The target is a YCII-related domain-containing protein from a Gammaproteobacteria bacterium.

Target sequence: MFVIELIYKASLEDIDAHMGAHVRFLNKYYAAGNFLVSGRKIPREGGIILSVGKNLEEIEAIVLEDPFCKHGLADFRIQALSRLPRGS

Starting minibinder sequence: SLKEKIIELLPEQDEEVKILVNVVLVIAGVLEEIIKNKDEKLAEQAYVVLKEVKSELKQHPDSEIVRVAIKFIDELIKEMKSNGLNLDDDDDDN

Folding the sequences together gives this model.
């Protein structure tokens, strides 16, 4: 399980202008089964995407397809969540 | 509300705490839809994430934001269960 953080480096006006393309990118990876949930950060300085994948390299490749990343509107950071140890 | 308290406290926090709490807020934002649609698969995934975030928050130094966020996570989990979503976890009641 990975947390993808998007960090905006453009105005919200520029972000909103590309939102349609960004939503199409999200829907592609929702349909593929990678993305579970996404939303805006508070304050609106970026976004959060929760994703599954084989490894960090796969998640990095996916994020590079994001129009926000392709147009230089956002940077990204990816963190793996530790699973909580559980007895069976 | 706990959500309003979180939003008030959040700007002053370390980046790790901000990320963890924003994950909780994103899940909270879709929780009504999960419950309305009886989306059990997404509910189970959200539950796993909330439990993982709660565990990570417990490893941070005790603070008001950590305590409020953990309480908010517990409320979100209870809300899913009280609306008939079956969340398999031996540590919960039932």
């Amino acid at each position: 399980m990975f947390v993808i953080e998007l960090i905006y480096k453009a105005s919200l006006e520029d972000i909103d202008a590309h939102m349609g393309a960004h939503v199409r990118f999200l829907n592609k990876y929702y349909a593929a089964g990678n993305f579970l949930v996404s939303g805006r950060k508070i304050p609106r300085e970026g976004g959060i995407i929760l994703s599954v994948g084989k490894n960090l390299e796969e998640i990095e490749a996916i994020v590079l397809e994001d129009p926000f990343c392709k147009h230089g509107l956002a940077d990204f950071r990816i963190q793996a969540l530790s699973r909580l140890p559980r007895g069976s | 509300s706990l959500k309003e308290k979180i939003i008030e406290l959040l700007p002053e926090q370390d980046e790790e705490v901000k990320i963890l709490v924003n994950v909780v807020l994103v899940i909270a934002g879709v929780l009504e839809e999960i419950i309305k649609n009886k989306d059990e698969k997404l509910a189970e995934q959200a539950y796993v994430v909330l439990k993982e975030v709660k565990s990570e928050l417990k490893q941070h130094p005790d603070s008001e934001i950590v305590r409020v966020a953990i309480k908010f996570i517990d409320e979100l989990i209870k809300e899913m269960k009280s609306n008939g979503l079956n969340l398999d976890d031996d540590d919960d009641d039932n």

Every structure and binding outcome below is a prediction from modeled complexes of target and binder, not a measurement.

## Design 1: position 19

The predicted effect of mutating the binder's Ile19 to Phe is strongly favorable. On helix 2, isoleucine packs only against target Glu5, whereas the phenyl ring also reaches Val3, Ile48, Leu84 and Pro85, probably burying more nonpolar surface. Nearby, binder Lys18 gains a salt bridge to target Glu45, and binder Val23 trades target Val3 and Leu50 for Ile48. This becomes the working design.

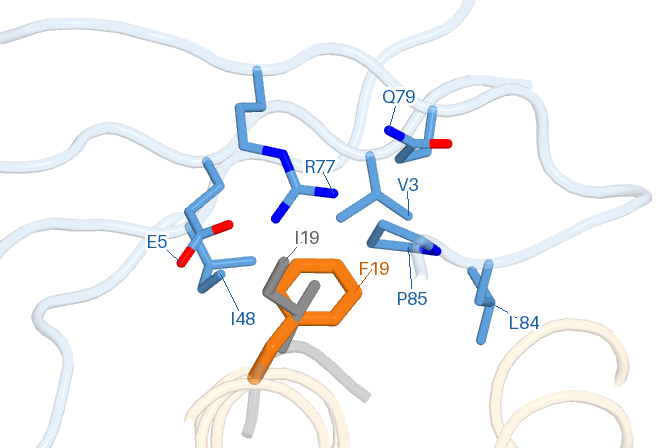
Ile19 to Phe, with the old side chain in gray, the new one in orange, and target residues including Val3, Glu5, Ile48, Leu84 and Pro85 in blue. Only one of the repeated predictions is pictured each time, with dashes for its possible hydrogen bonds; the text follows the consensus of the predictions, so the two can differ.

## Design 2: positions 19 and 42

Modeling suggests that with Phe19 to His and Leu42 to Phe, the binder loses affinity. Histidine hydrogen-bonds to target Glu5 and Gln79 but gives up the ring's nonpolar partners. On helix 3, Phe42 presses against target Leu36 and Val37, which leucine only grazed, and the binder shifts position. The lost packing may outweigh the new bonds, though either mutation could be responsible.

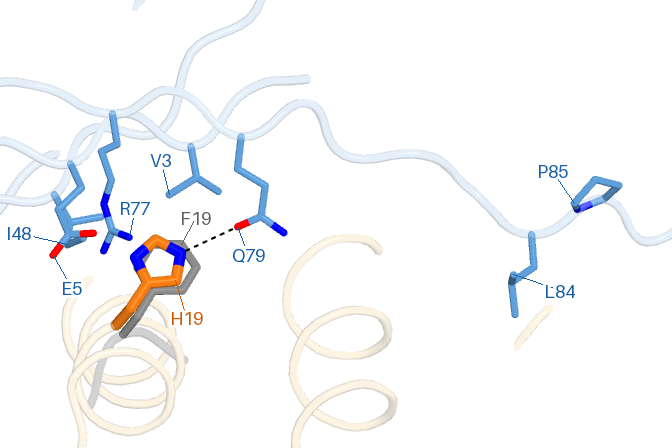
Phe19 to His, near target Val3, Glu5, Ile48 and Gln79.

## Design 3: positions 10 and 45

In the variant with Leu10 to Met and Gln45 to Glu, predicted recognition of the target roughly equals that of the working design. Met10, on helix 1, loosens leucine's contact with target Ile42, while the binder's Glu45, on helix 3, keeps glutamine's packing against target Met1 and Leu36. Neither mutation is kept.

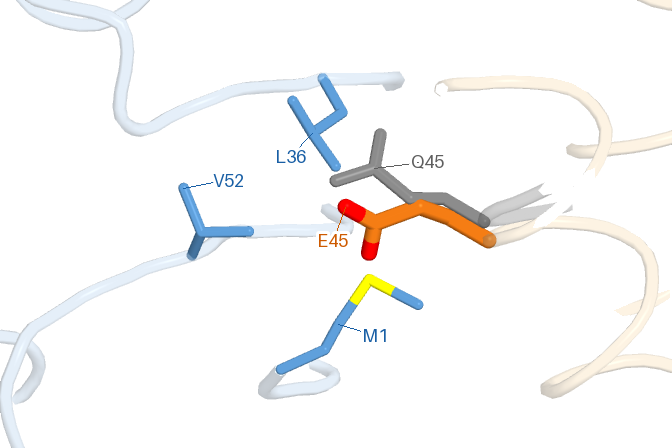
Gln45 to Glu, beside target Met1, Leu36 and Val52.

## Design 4: positions 19 and 26

Phe19 to Leu with Val26 to Met is predicted to be highly unfavorable. Leucine retains target Val3, Glu5 and Ile48 but loses Leu84 and Pro85, and binder Lys18 loses its salt bridge. Val26, also on helix 2, lies against the target strand from Val37 to Gly39 and against Ile48; methionine adds Leu50. The longer chain may crowd this site, but its effect cannot be separated from the loss of the ring.

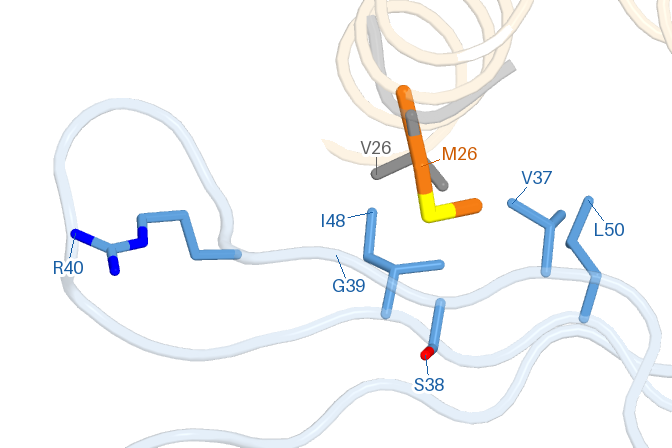
Val26 to Met, against target Val37, Ser38, Gly39, Ile48 and Leu50.

## Design 5: position 60

His60 to Tyr has essentially no effect on computed binding. Neither side chain at this binder loop position makes lasting contact with the target, and the working design stays as it is.

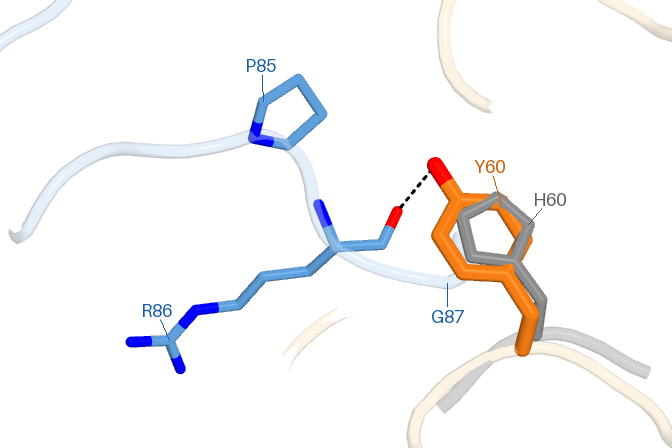
His60 to Tyr, with target Pro85, Arg86 and Gly87.

## Design 6: positions 19 and 20

With Phe19 to Tyr and Leu20 to Tyr, the modeled binder gains affinity. Tyr19 no longer touches target Leu84 and Pro85, but it keeps Val3, Glu5 and Ile48 and adds a hydrogen bond to Gln79. Tyr20 brushes target Gln79, where leucine had no stable contact. A ring with a polar tip plausibly suits this mixed nonpolar and polar patch, although Tyr20 may contribute. Both mutations enter the working design.

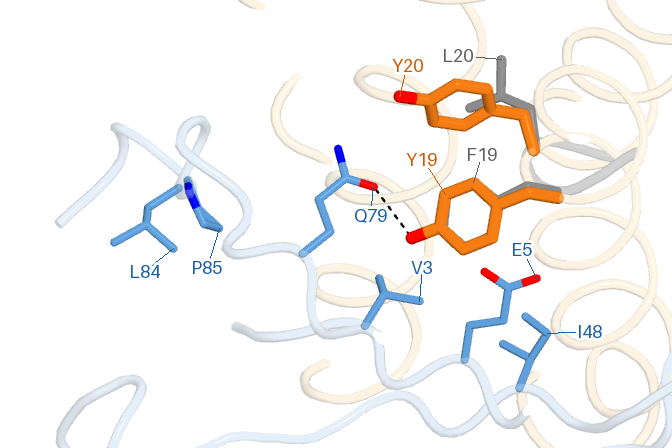
Phe19 to Tyr and Leu20 to Tyr, near target Val3, Glu5, Ile48 and Gln79.

## Design 7: position 56

In the Glu56 to Arg variant, predicted recognition is about equal to that of the working design. Glutamate at this helix 3 position has no persistent partner in the working design, and arginine only skims target Gln79. The charge reversal is not adopted.

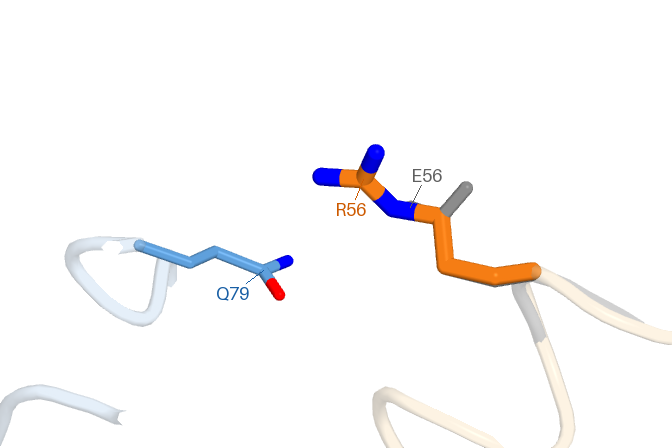
Glu56 to Arg, near target Gln79.

## Design 8: positions 42 and 49

Leu42 to Ile with Val49 to Ile is predicted to be very unfavorable. The binder's Ile42 only grazes target Leu36 and Val37, where leucine packed on Val37, and binder Val26 also loses Val37. Ile49, on helix 3, meets the same target residues as valine: Met1, Leu50 and Leu81. Binder Tyr20 gains a hydrogen bond to target Gln79. Altered branching or added bulk may disturb the fit, but these modest contact changes do not fully explain so large a loss.

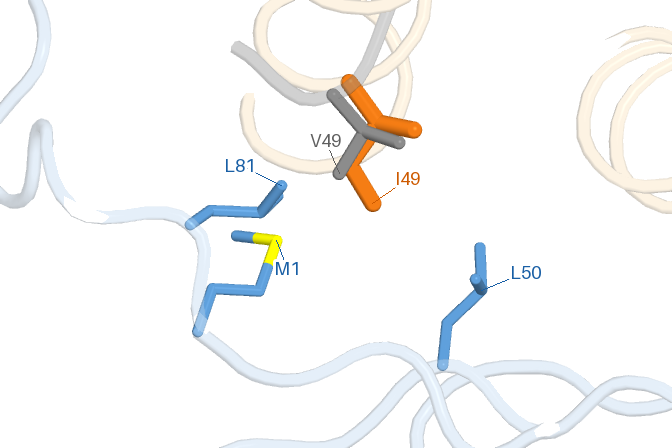
Val49 to Ile, among target Met1, Leu50 and Leu81.

## Design 9: position 25

The predicted effect of Leu25 to Arg is negligible. Leucine, on helix 2, lightly touches target Ile42; arginine packs against it and hydrogen-bonds to the backbone of target Arg40. The cost of desolvating and ordering a flexible, charged side chain may cancel these gains. Leu25 stays.

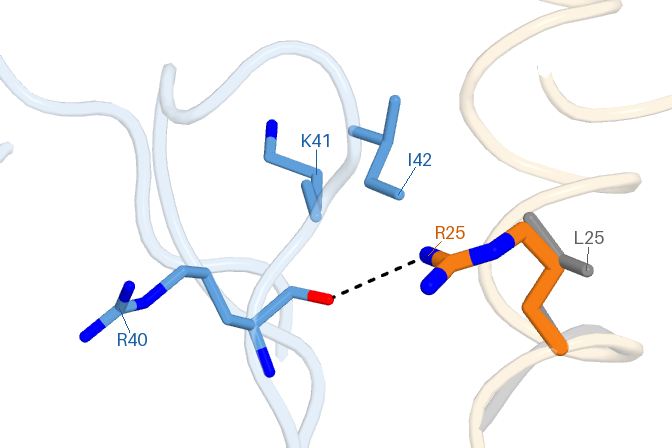
Leu25 to Arg, beside target Arg40, Lys41 and Ile42.

## Design 10: position 22

Modeling suggests that Asn22 to Leu costs the binder much of its affinity. Asparagine, on helix 2, packs against target Lys41 and hydrogen-bonds to the backbone of Ile42 in the same loop. With leucine, the binder cannot be placed reliably on the target, so its new contacts are unknown. Leucine is similar in size but its side chain cannot hydrogen-bond, which suggests that the backbone bond anchors the complex.

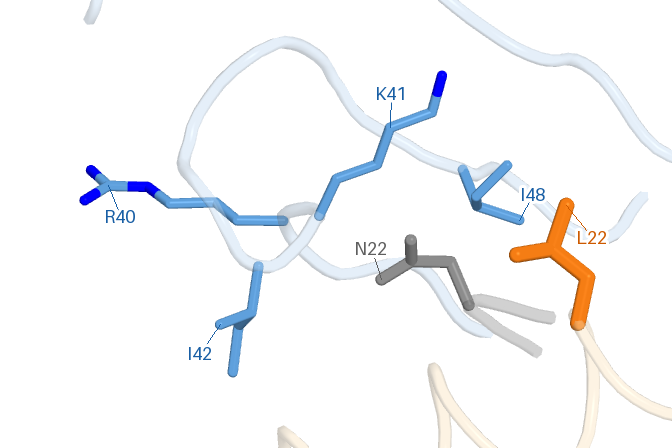
Asn22 to Leu, with target Arg40, Lys41, Ile42 and Ile48.

## Design 11: position 59

In the Gln59 to Glu variant, computed recognition matches that of the working design fairly closely. This helix 3 position does not engage the target with either residue, and the mutation is set aside.

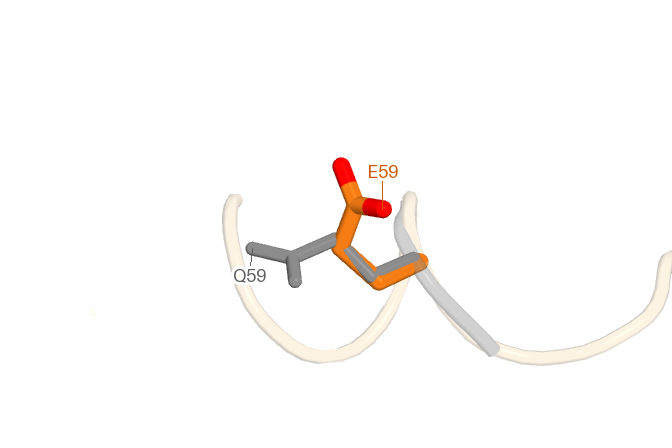
Gln59 to Glu, with no target residue near enough to be drawn.

## Design 12: positions 19 and 48

Tyr19 to Phe with Val48 to Thr is predicted to be unfavorable. Phenylalanine keeps the ring's packing and touches target Gln79, but cannot hydrogen-bond to it. On helix 3, the more polar Thr48 loses valine's contact with target Met1. Either loss could account for the result.

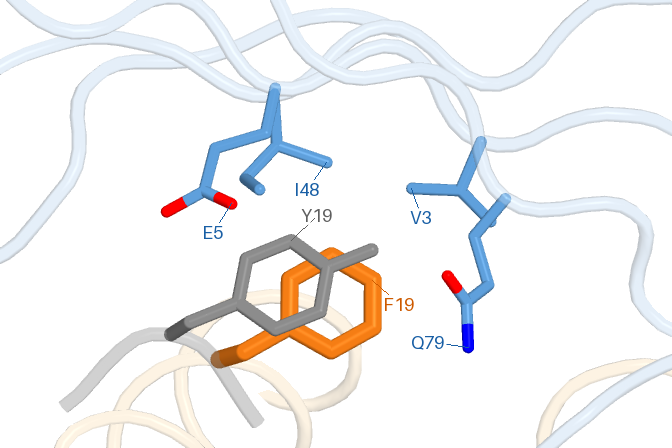
Tyr19 to Phe, among target Val3, Glu5, Ile48 and Gln79.

## Design 13: positions 19 and 79

The computed effect of Tyr19 to Phe together with Glu79 to Ala is unfavorable. The hydrogen bond to target Gln79 again gives way to simple packing. The binder's own position 79, on helix 4, has no regular target contact before or after. The missing hydroxyl is therefore the likelier cause, and it is common to this design and the previous one.

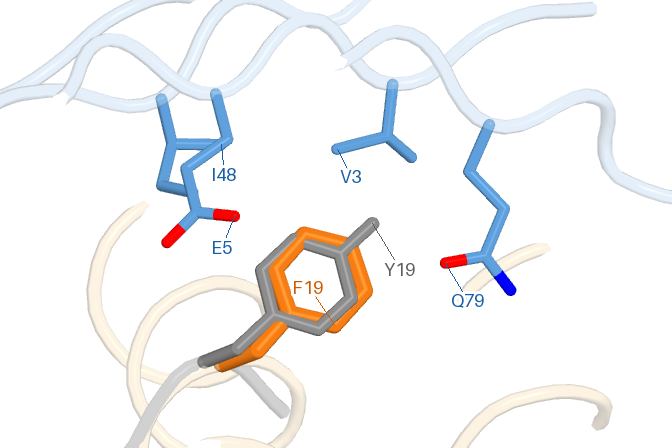
Tyr19 to Phe, with target Gln79, Val3, Glu5 and Ile48.

## Design 14: positions 11 and 23

With Pro11 to Arg and Val23 to Thr, the binder is expected to lose affinity. Arg11, on helix 1, drops proline's faint contact with target Pro43. Val23 packs on target Ile48, whereas threonine only skirts Val3, Ile48 and Leu50. A hydroxyl probably fits poorly among these nonpolar side chains, though neither mutation is tested alone.

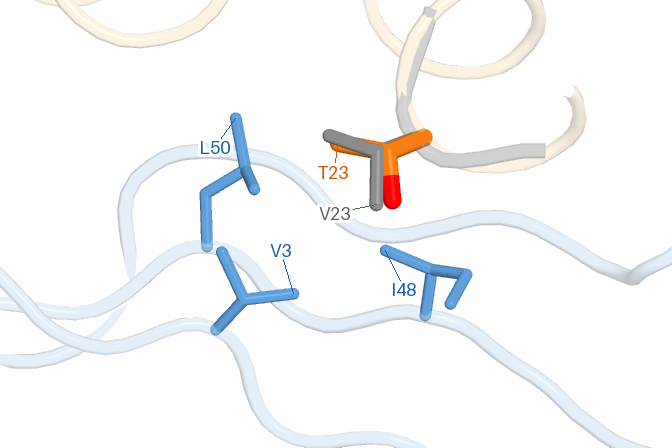
Val23 to Thr, facing target Val3, Ile48 and Leu50.

## Design 15: position 88

In the Asp88 to Ser variant, predicted recognition is much the same as in the working design. Neither residue, in the binder's acidic tail, holds on to the target. Asp88 is retained.

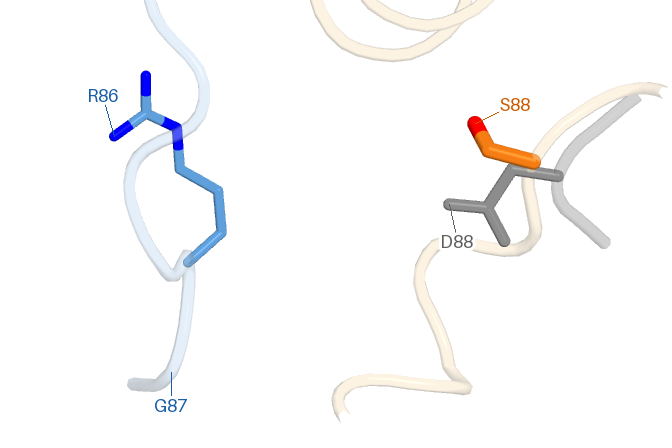
Asp88 to Ser, with target Arg86 and Gly87.

## Design 16: position 44

Glu44 to Arg is predicted to be about neutral. Neither side chain at this helix 3 position has a consistent target partner. Binder Lys51 comes near the like-charged target Arg83 without evident cost, and the working design is unchanged.

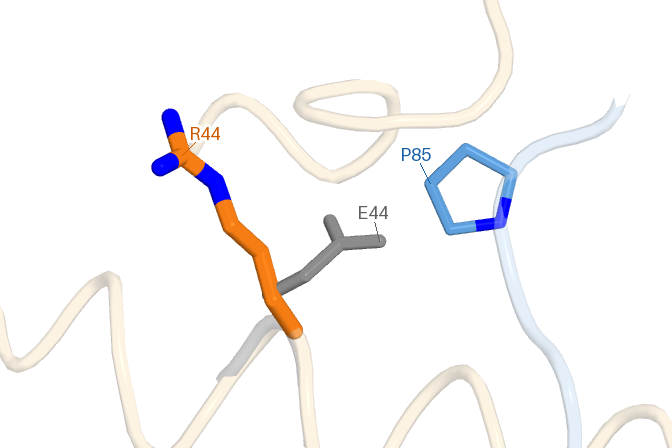
Glu44 to Arg, with target Pro85.

## Design 17: positions 19 and 88

The predicted effect of Tyr19 to Leu with Asp88 to Ser is unfavorable. Leucine touches only target Glu5, losing Val3, Ile48 and the hydrogen bond to Gln79, and binder Lys18 loses its salt bridge. Ser88 remains out of contact and was neutral alone, so the loss most likely comes from position 19.

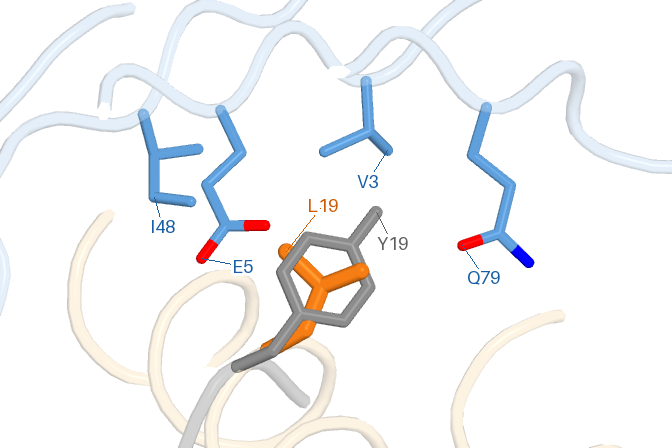
Tyr19 to Leu, near target Val3, Glu5, Ile48 and Gln79.

## The final design

Design 6 is the best overall. It differs from the start by Ile19 to Tyr and Leu20 to Tyr, is predicted to bind far better, and has a confidently modeled interface.

Final sequence: SLKEKIIELLPEQDEEVKYYVNVVLVIAGVLEEIIKNKDEKLAEQAYVVLKEVKSELKQHPDSEIVRVAIKFIDELIKEMKSNGLNLDDDDDDN

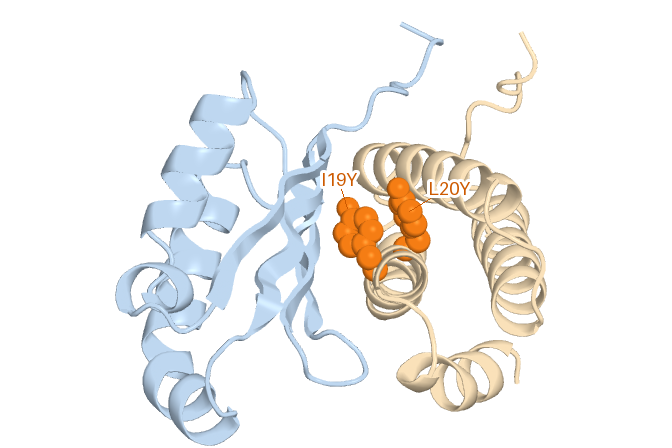
The final complex, with the target in pale blue, the binder in pale orange, and the side chains that differ from the start as orange spheres.

The predictions favor a binder whose helix 2 lies across the target's strands. Position 19 does best with an aromatic ring that covers target Val3, Glu5 and Ile48, preferably tyrosine, which also hydrogen-bonds to Gln79. Tyr20 accompanies it, though its own contribution is untested. Position 22 calls for a polar side chain, here asparagine, that bonds to the backbone of target Ile42.

Around these, the models favor keeping the aliphatic binder residues: Val23, Val26, Ile27 and Val30 against target Val37, Ile48 and Leu50, and Leu42, Val48 and Val49 against target Met1, Val37, Leu50 and Leu81. Binder Ile7 and Leu10 cover target Ile42, and Lys18 pairs with target Glu45.

The clearest things to avoid are leucine at position 22 and the loss of the large ring at position 19. Paired mutations also argue, less firmly, against threonine at 23 or 48 and against extra bulk or altered branching at 26, 42 and 49. Changing charges at the rim or away from the interface brings no predicted gain.